# Side-chain choices in a minibinder against a plant phosphotransfer protein

A cysteine, set about a helical turn beyond a pair of glycines, was the landmark of this site on the histidine-containing phosphotransfer protein of Anisodus tanguticus. A 94-residue minibinder was modelled against it and altered one substitution at a time. Every structure and binding change described here was a computational prediction, and none was observed in an experiment.

Target sequence: MDKSALKQQQFDRIKSLEDEGLVDCYFRLSYSMKEDHGPSFFLDLVLNFLHDARTVMQHMATALESPVVNFDVLNGHCIKLKGGSSCIGACKIAKECYVFIRAIDNKSKDGCLQALRNIKREYHDLQSKLESVIQLEKEIVTAESSKS

Starting binder: MKKEVKELLELMLKHLEEGEKIKDEDEFEEVSDKAYKEVEKVIKEYGLEGLKEDEDKGPPIHYFQVASYPDMPKRIRKIFREKGIKEIKKLLSS

Here is the predicted structure of the unmutated complex.
């Protein structure tokens, strides 16, 4: 498949994710920025987010397993996840992080557990949908490298 | 443009230019965290939460937020910082 067709396919997939509401317009904006910032820009951004978000979710789960829940620790982790999600435009994950923060404000361990379950669901749904985006981007990056 | 929006843009620009000068990563993390929180406070106080959805003023707010996020790779923060500085200056000069 030629480079132009691959890029159009990727744009269509990104727009589809935005139309479905899994990401906001800032995900698409980030993709548009690769033209000025190197072929691996978008791939690096997405992979960094998925790795960091998984790590933060693990820390949140561990903190909730403690016999005495430290809500300040949870708040720090959740703010980090919300920030990273907002930076790439992962709007559904960011929304669930807000719910988690409200559960913290109420000192509700059960609310935090439920919100974390929802965060994990949204993360895995997004991750599943991004697998084809990542694979296609790797093909685009490879094609762009052979051109130079 | 409204006075509150102009003040927000000027505050973000000040922080972006200040951040551009910081070489030490530990110092950057401390300074950028304070900058991010200050901007968020102003957004809430002025009721500007919806401005991020504005076609012209939303992207500069986004650029500031990414540039100020310490867990973002340094290369990516620099890209968004430079875009934020450029776009905010353009808005303030129009």
């Amino acid at each position: 498949m030629d480079k132009s067709a691959l890029k159009q396919q990727q744009f269509d997939r990104i727009k589809s994710l935005e139309d479905e509401g899994l990401v906001d317009c800032y995900f698409r904006l980030s993709y548009s920025m690769k033209e000025d910032h190197g072929p691996s820009f978008f791939l690096d951004l997405v992979l960094n987010f998925l790795h960091d978000a998984r790590t933060v979710m693990q820390h949140m789960a561990t903190a909730l397993e403690s016999p005495v829940v430290n809500f300040d620790v949870l708040n720090g982790h959740c703010i980090k996840l919300k920030g990273g999600s907002s930076c790439i435009g992962a709007c559904k994950i960011a929304k669930e992080c807000y719910v988690f923060i409200r559960a913290i404000d109420n000192k509700s361990k059960d609310g935090c557990l439920q919100a974390l379950r929802n965060i994990k669901r949204e993360y895995h749904d997004l991750q599943s949908k991004l697998e084809s985006v990542i694979q296609l981007e790797k093909e685009i990056v490879t094609a762009e490298s052979s051109k130079s | 443009m409204k006075k509150e929006v102009k003040e927000l843009l000027e505050l973000m620009l000040k922080h972006l230019e200040e951040g551009e000068k910081i070489k030490d990563e530990d110092e950057f993390e401390e300074v950028s965290d304070k900058a991010y929180k200050e901007v968020e406070k102003v957004i809430k106080e002025y009721g500007l939460e919806g401005l991020k959805e504005d076609e012209d003023k939303g992207p500069p707010i986004h650029y500031f937020q990414v540039a100020s996020y310490p867990d973002m790779p340094k290369r990516i923060r620099k890209i968004f910082r430079e875009k934020g500085i450029k776009e905010i200056k353009k808005l303030l000069s129009s």

In the starting model, binder helix 4 lay against target Y26, L29 and the cysteine, C87. The binder's next loop crossed target G83 and G84 and reached target L45 and N48, while helix 5 covered target M33, H37 and F41. Each variant was made from, and compared with, the parent sequence, meaning the best design up to that point.

## Helix 4 and the loop around the target cysteine

The substitution H62->A, in binder helix 4, gave a large predicted loss. The histidine had rested against target Y26 and C87 and formed a hydrogen bond to the C87 backbone. With alanine there, the binder could not be placed reliably. A methyl group offers neither the reach nor the polar nitrogens of an imidazole, and either shortfall may have mattered. The parent sequence kept H62.

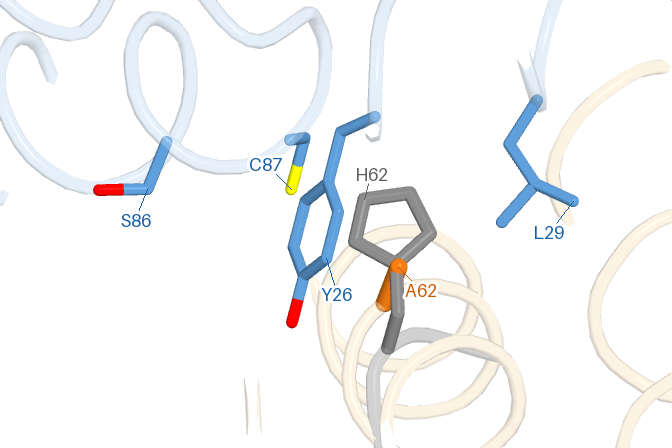
H62->A with target Y26, L29, S86 and C87, showing the old side chain in gray, the new one in orange and the target residues in blue. Only one of the repeated predictions is pictured each time, with dashes for its possible hydrogen bonds; the text counts only contacts that most of the models share.

In the binder's loop, Y69->N was predicted to be neutral. Tyrosine had covered target G83, G84 and C87 and hydrogen-bonded to the backbone of target K80, whereas asparagine only grazed G83 and C87. Binder M72 also lost contact with target L45, while binder P59 met target L29. The contacts did not explain why so much could be given up without a penalty. The substitution was not carried forward.

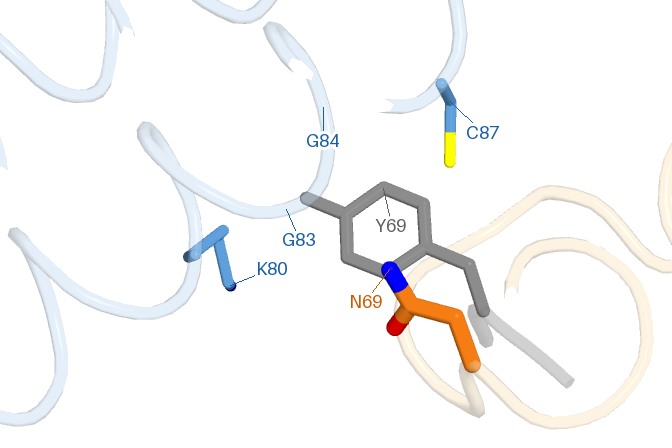
Y69->N beside target K80, G83, G84 and C87.

## Helix 5 and the loop leading into it

With K83->F in binder helix 5, predicted affinity was lower. Lysine had leaned on target M33, but the phenylalanine variant gave no dependable binding geometry. Although aromatic rings often sit well against methionine, this position may have been better served by a flexible chain with a charged tip. Lysine stayed.

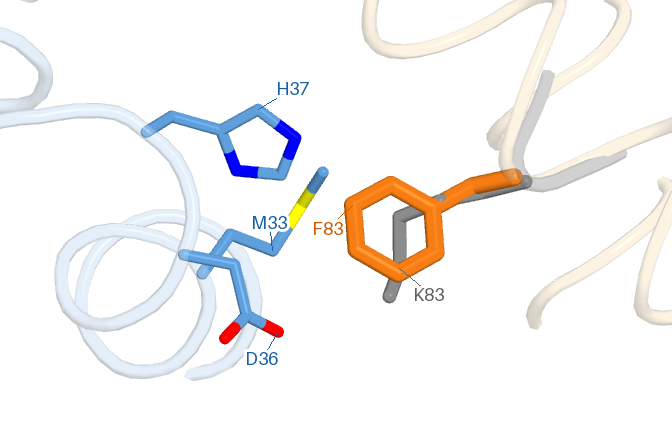
K83->F near target M33, D36 and H37.

Further back along the same helix, I76->F produced a large predicted gain. Isoleucine had contacted target F41 and L45, and phenylalanine kept both while extending to target D44. The broader ring probably filled this mostly hydrophobic patch more completely.

Distant contacts shifted too. Binder K52 formed a salt bridge with target D24, and binder P59 and H62 settled against target L29. The backbone-mediated hydrogen bonds linking binder K52 to target Y26 and binder H62 to target C87 were lost. This variant became the parent sequence.

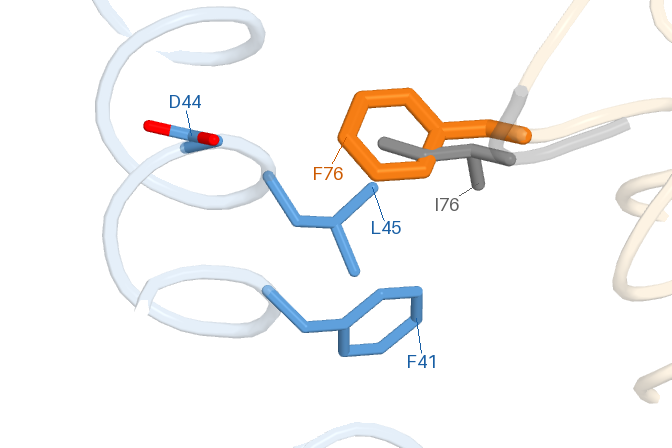
I76->F with target F41, D44 and L45.

The variant carrying M72->F, in the binder's loop, was expected to be a much weaker binder. Both side chains lay against target L45 and C87, so the contact partners alone did not account for the result. Perhaps methionine could bend into the space between them in a way that a rigid ring could not. M72 was retained.

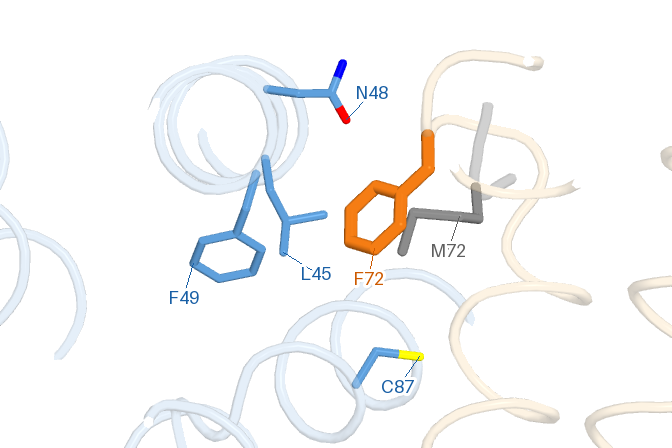
M72->F among target L45, N48, F49 and C87.

## Helices 4 and 5 along the target stretch from Y26 to F41

Q65->W, in binder helix 4, was predicted to be deleterious. Glutamine had only brushed target Y26, S86 and C87, and tryptophan made firm contact with S86 alone. Binder H62 regained its hydrogen bond to the target C87 backbone but lost one to target S30, and binder K83 came away from target M33. The indole may have been too bulky to fit without disturbing its surroundings, and it was not adopted.

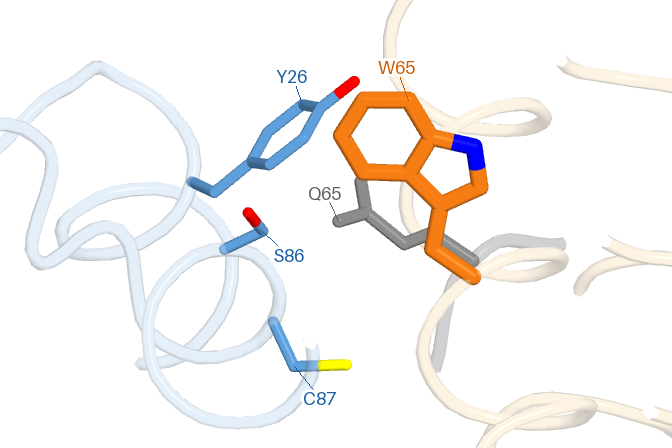
Q65->W alongside target Y26, S86 and C87.

Predicted affinity was essentially unchanged by I79->L in binder helix 5. Leucine met target H37 and F41 just as isoleucine had, which suited a swap between hydrophobic residues of equal size. Elsewhere, binder H62 gained contact with target S30 and a hydrogen bond to the target C87 backbone, and binder Q65 hydrogen-bonded to target Y26. The loss of a salt bridge between binder R75 and target D44 may have offset those additions. The parent sequence stayed as it was.

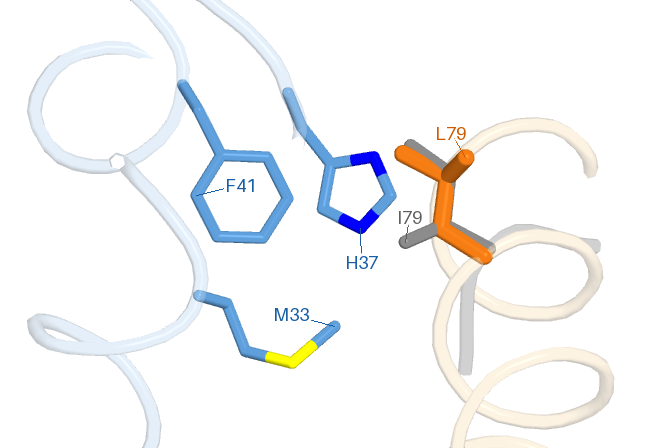
I79->L next to target M33, H37 and F41.

Back in helix 4, Y63->N brought a predicted loss. The tyrosine ring had lain across target L29 and M33, while asparagine found no lasting partner, presumably being too short and polar for these greasy side chains. Binder P59 and H62 also left target L29, and binder K52 lost its salt bridge to target D24. Backbone-mediated hydrogen bonds with target Y26 and C87 returned but apparently did not compensate. Y63 was kept.

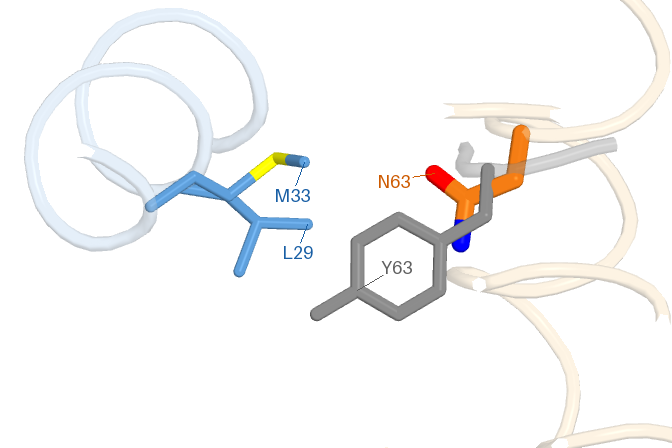
Y63->N with target L29 and M33.

For Q65->L, in the same helix, predicted affinity was higher. Leucine sat firmly against target Y26, S86 and C87, which glutamine had only skimmed. Binder H62 also gained contact with target S30 and recovered its hydrogen bond to the target C87 backbone. Since that bond had also returned in less successful variants, the likelier explanation was leucine's own fit: it was more hydrophobic than glutamine and more compact than tryptophan. L65 joined F76 in the parent sequence.

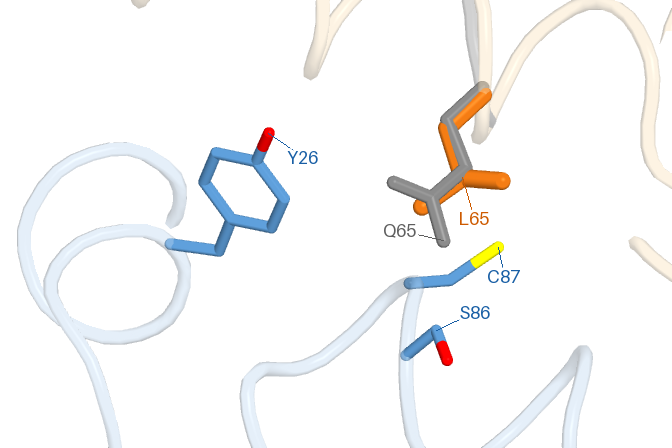
Q65->L beside target Y26, S86 and C87.

F80->L, in binder helix 5, was predicted to be strongly deleterious. Phenylalanine had bridged target M33 and F41, where an aromatic ring could engage both a sulfur-containing chain and another ring. The leucine variant had no trustworthy placement, so its contacts could not be read. Hydrophobicity alone seemed insufficient here, and the parent sequence kept F80.

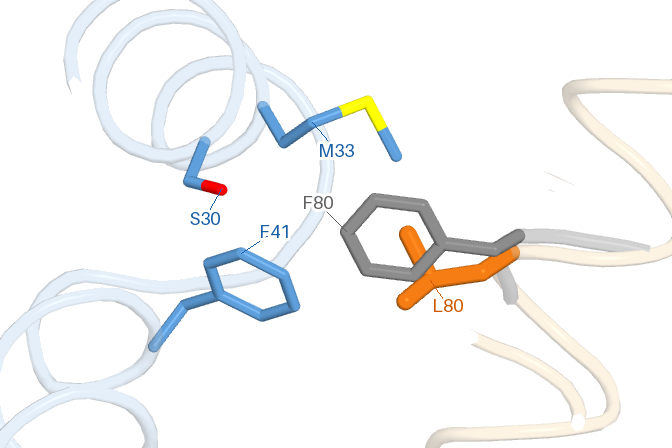
F80->L with target S30, M33 and F41, the variant superimposed on the pose of the parent sequence.

## Helices 3 and 4 near target D24 to M33

Removing a hydroxyl from helix 4 through Y63->F lowered predicted affinity. In this parent sequence the tyrosine contacted target M33, whereas phenylalanine contacted target L29. Binder K52 lost its salt bridge to target D24 and its close fit against target Y26, although it and binder G58 gained backbone-mediated hydrogen bonds with Y26. Binder H62 exchanged contact with target L29 for contact with target C87.

Together with the asparagine variant, this suggested that the whole tyrosine helped set the position of helix 4. No hydrogen bond from its hydroxyl to the target was evident, so the mechanism remained uncertain. Tyrosine again stayed.

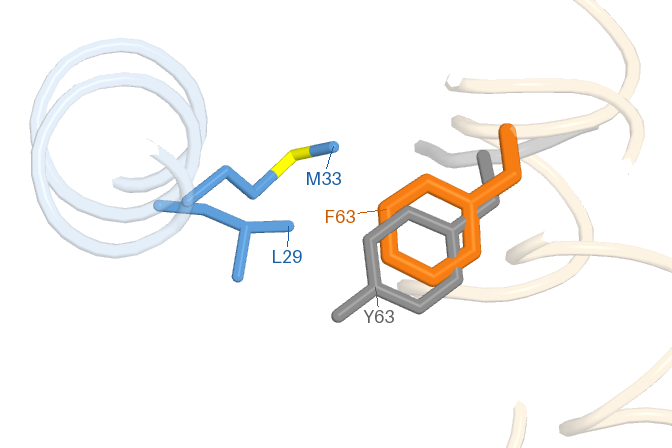
Y63->F near target L29 and M33.

E53->D, in binder helix 3, was predicted to be neutral. Either acid made only glancing contact with target C25, so shortening the side chain while keeping its charge probably changed little at this edge of the interface. The substitution was not carried forward.

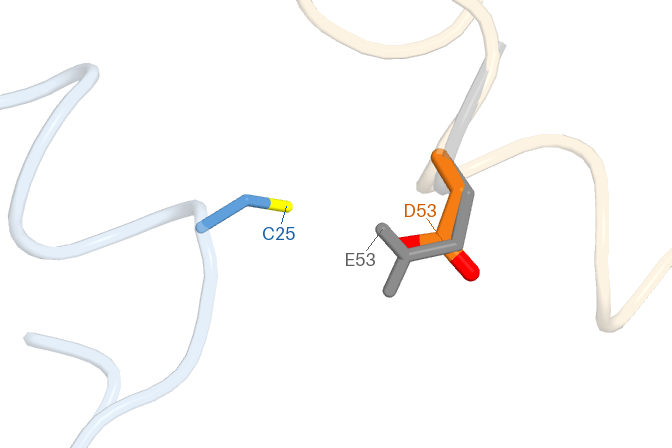
E53->D next to target C25.

## From the loop over the glycines into helix 5

A large predicted loss followed Y69->R in the binder's loop. Tyrosine had covered target G83, G84 and C87, with hydrogen bonds to the backbones of target K80 and G84. Arginine bonded to the G83 backbone instead and kept contact with G83 and C87, but not G84. Binder M72 also parted from target L45.

Glycines leave a flat surface that suits a ring, yet asparagine had been tolerated here in the starting design, with the same loss at M72. Arginine's length or its positive charge near target K80 was therefore a plausible culprit, though the parent sequence had also changed in between. Y69 was retained.

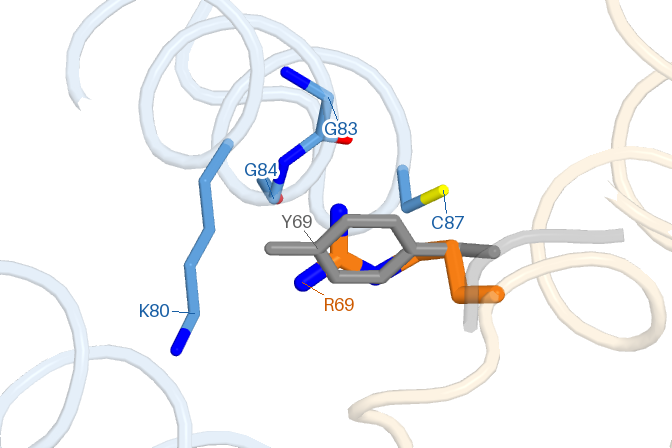
Y69->R with target K80, G83, G84 and C87.

Predicted affinity was much lower with P73->A, in the same loop. Proline had rested on target N48, which alanine scarcely reached. Because proline restricts the backbone, it may also have held the loop in shape on the approach to helix 5. It remained in the parent sequence.

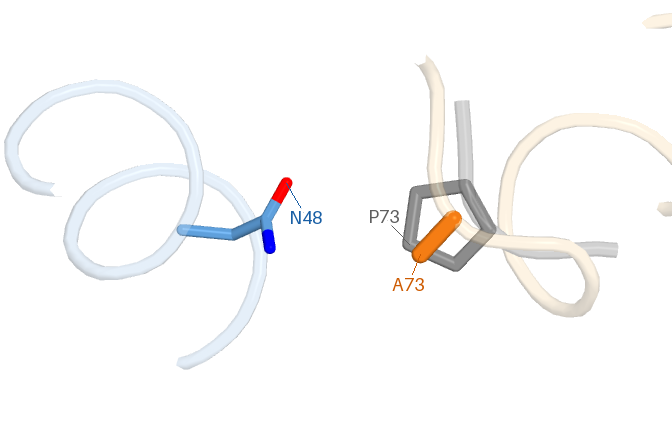
P73->A beside target N48.

The helix 5 variant F76->N was expected to be a far weaker binder. Phenylalanine had covered target F41, D44 and L45, while asparagine made only faint contact with F41 and L45. Binder P73 lost its hold on target N48, and the salt bridge from binder R75 to target D44 broke. Like the earlier comparison with isoleucine, this pointed to a patch that rewarded a large nonpolar surface. F76 stayed.

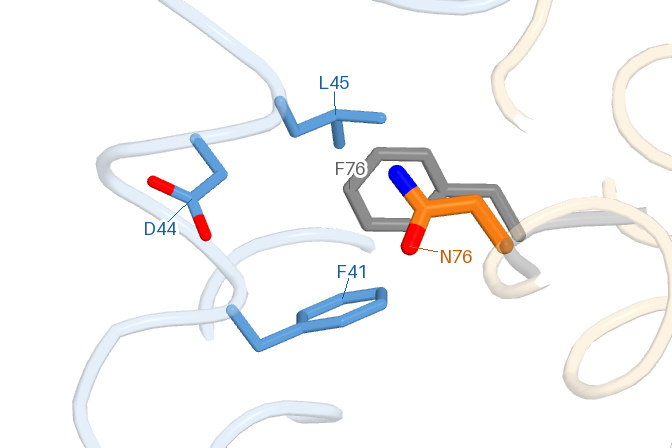
F76->N alongside target F41, D44 and L45.

One turn along the helix, I79->A was predicted to be beneficial. Alanine still contacted target H37 and F41, as isoleucine had, and neighbouring binder F80 now reached target L45. Given that the equally large leucine had made no difference, trimming this side chain may have let helix 5 seat its aromatic residues more closely. The substitution was carried forward.

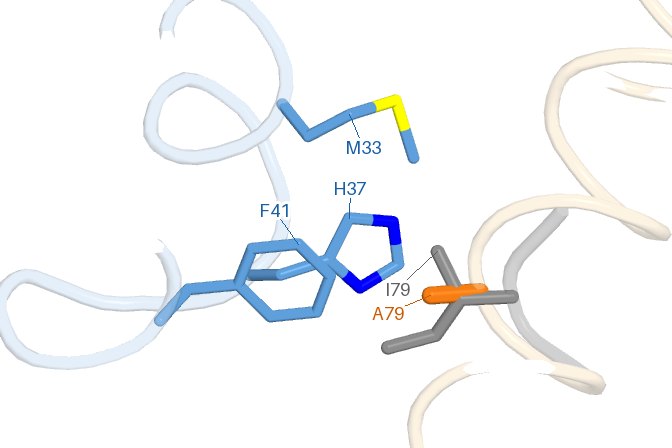
I79->A with target M33, H37 and F41.

## The interface as a whole

The best design combined I76->F, Q65->L and I79->A. It was expected to be a much stronger binder than the starting design, and its interface was modelled with confidence.

Final binder: MKKEVKELLELMLKHLEEGEKIKDEDEFEEVSDKAYKEVEKVIKEYGLEGLKEDEDKGPPIHYFLVASYPDMPKRFRKAFREKGIKEIKKLLSS

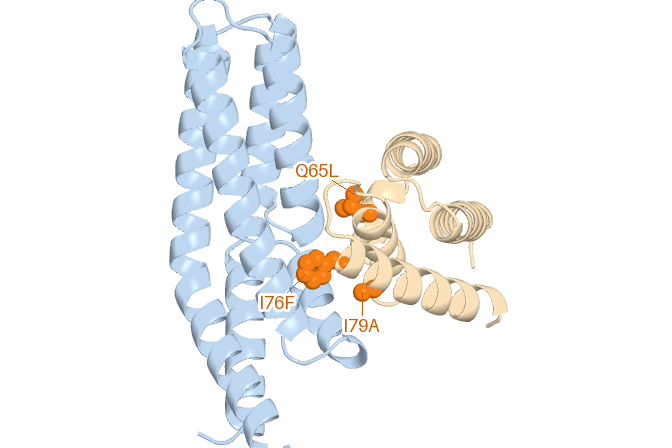
The whole final complex, with the target in pale blue, the binder in pale orange and the side chains that differ from the start as orange spheres.

Against target M33, F41 and L45, the predictions favored aromatic bulk from binder F76 and F80, with a small alanine beside them at 79. Around target Y26 and C87, they favored a medium-sized hydrophobic residue at binder position 65 and a histidine at 62 that could both fit closely and hydrogen-bond. They also favored keeping the binder's complete tyrosine at 63, flexible methionine at 72, proline at 73 and lysine at 83, which in the final model formed a salt bridge with target D36. Binder position 53 accepted either acid, and 69 accepted asparagine in the starting design.

The binder changes to avoid, according to the predictions, were aromatic bulk at 65, 72 or 83, arginine at 69, and smaller side chains at 62, 63, 73, 76 or 80.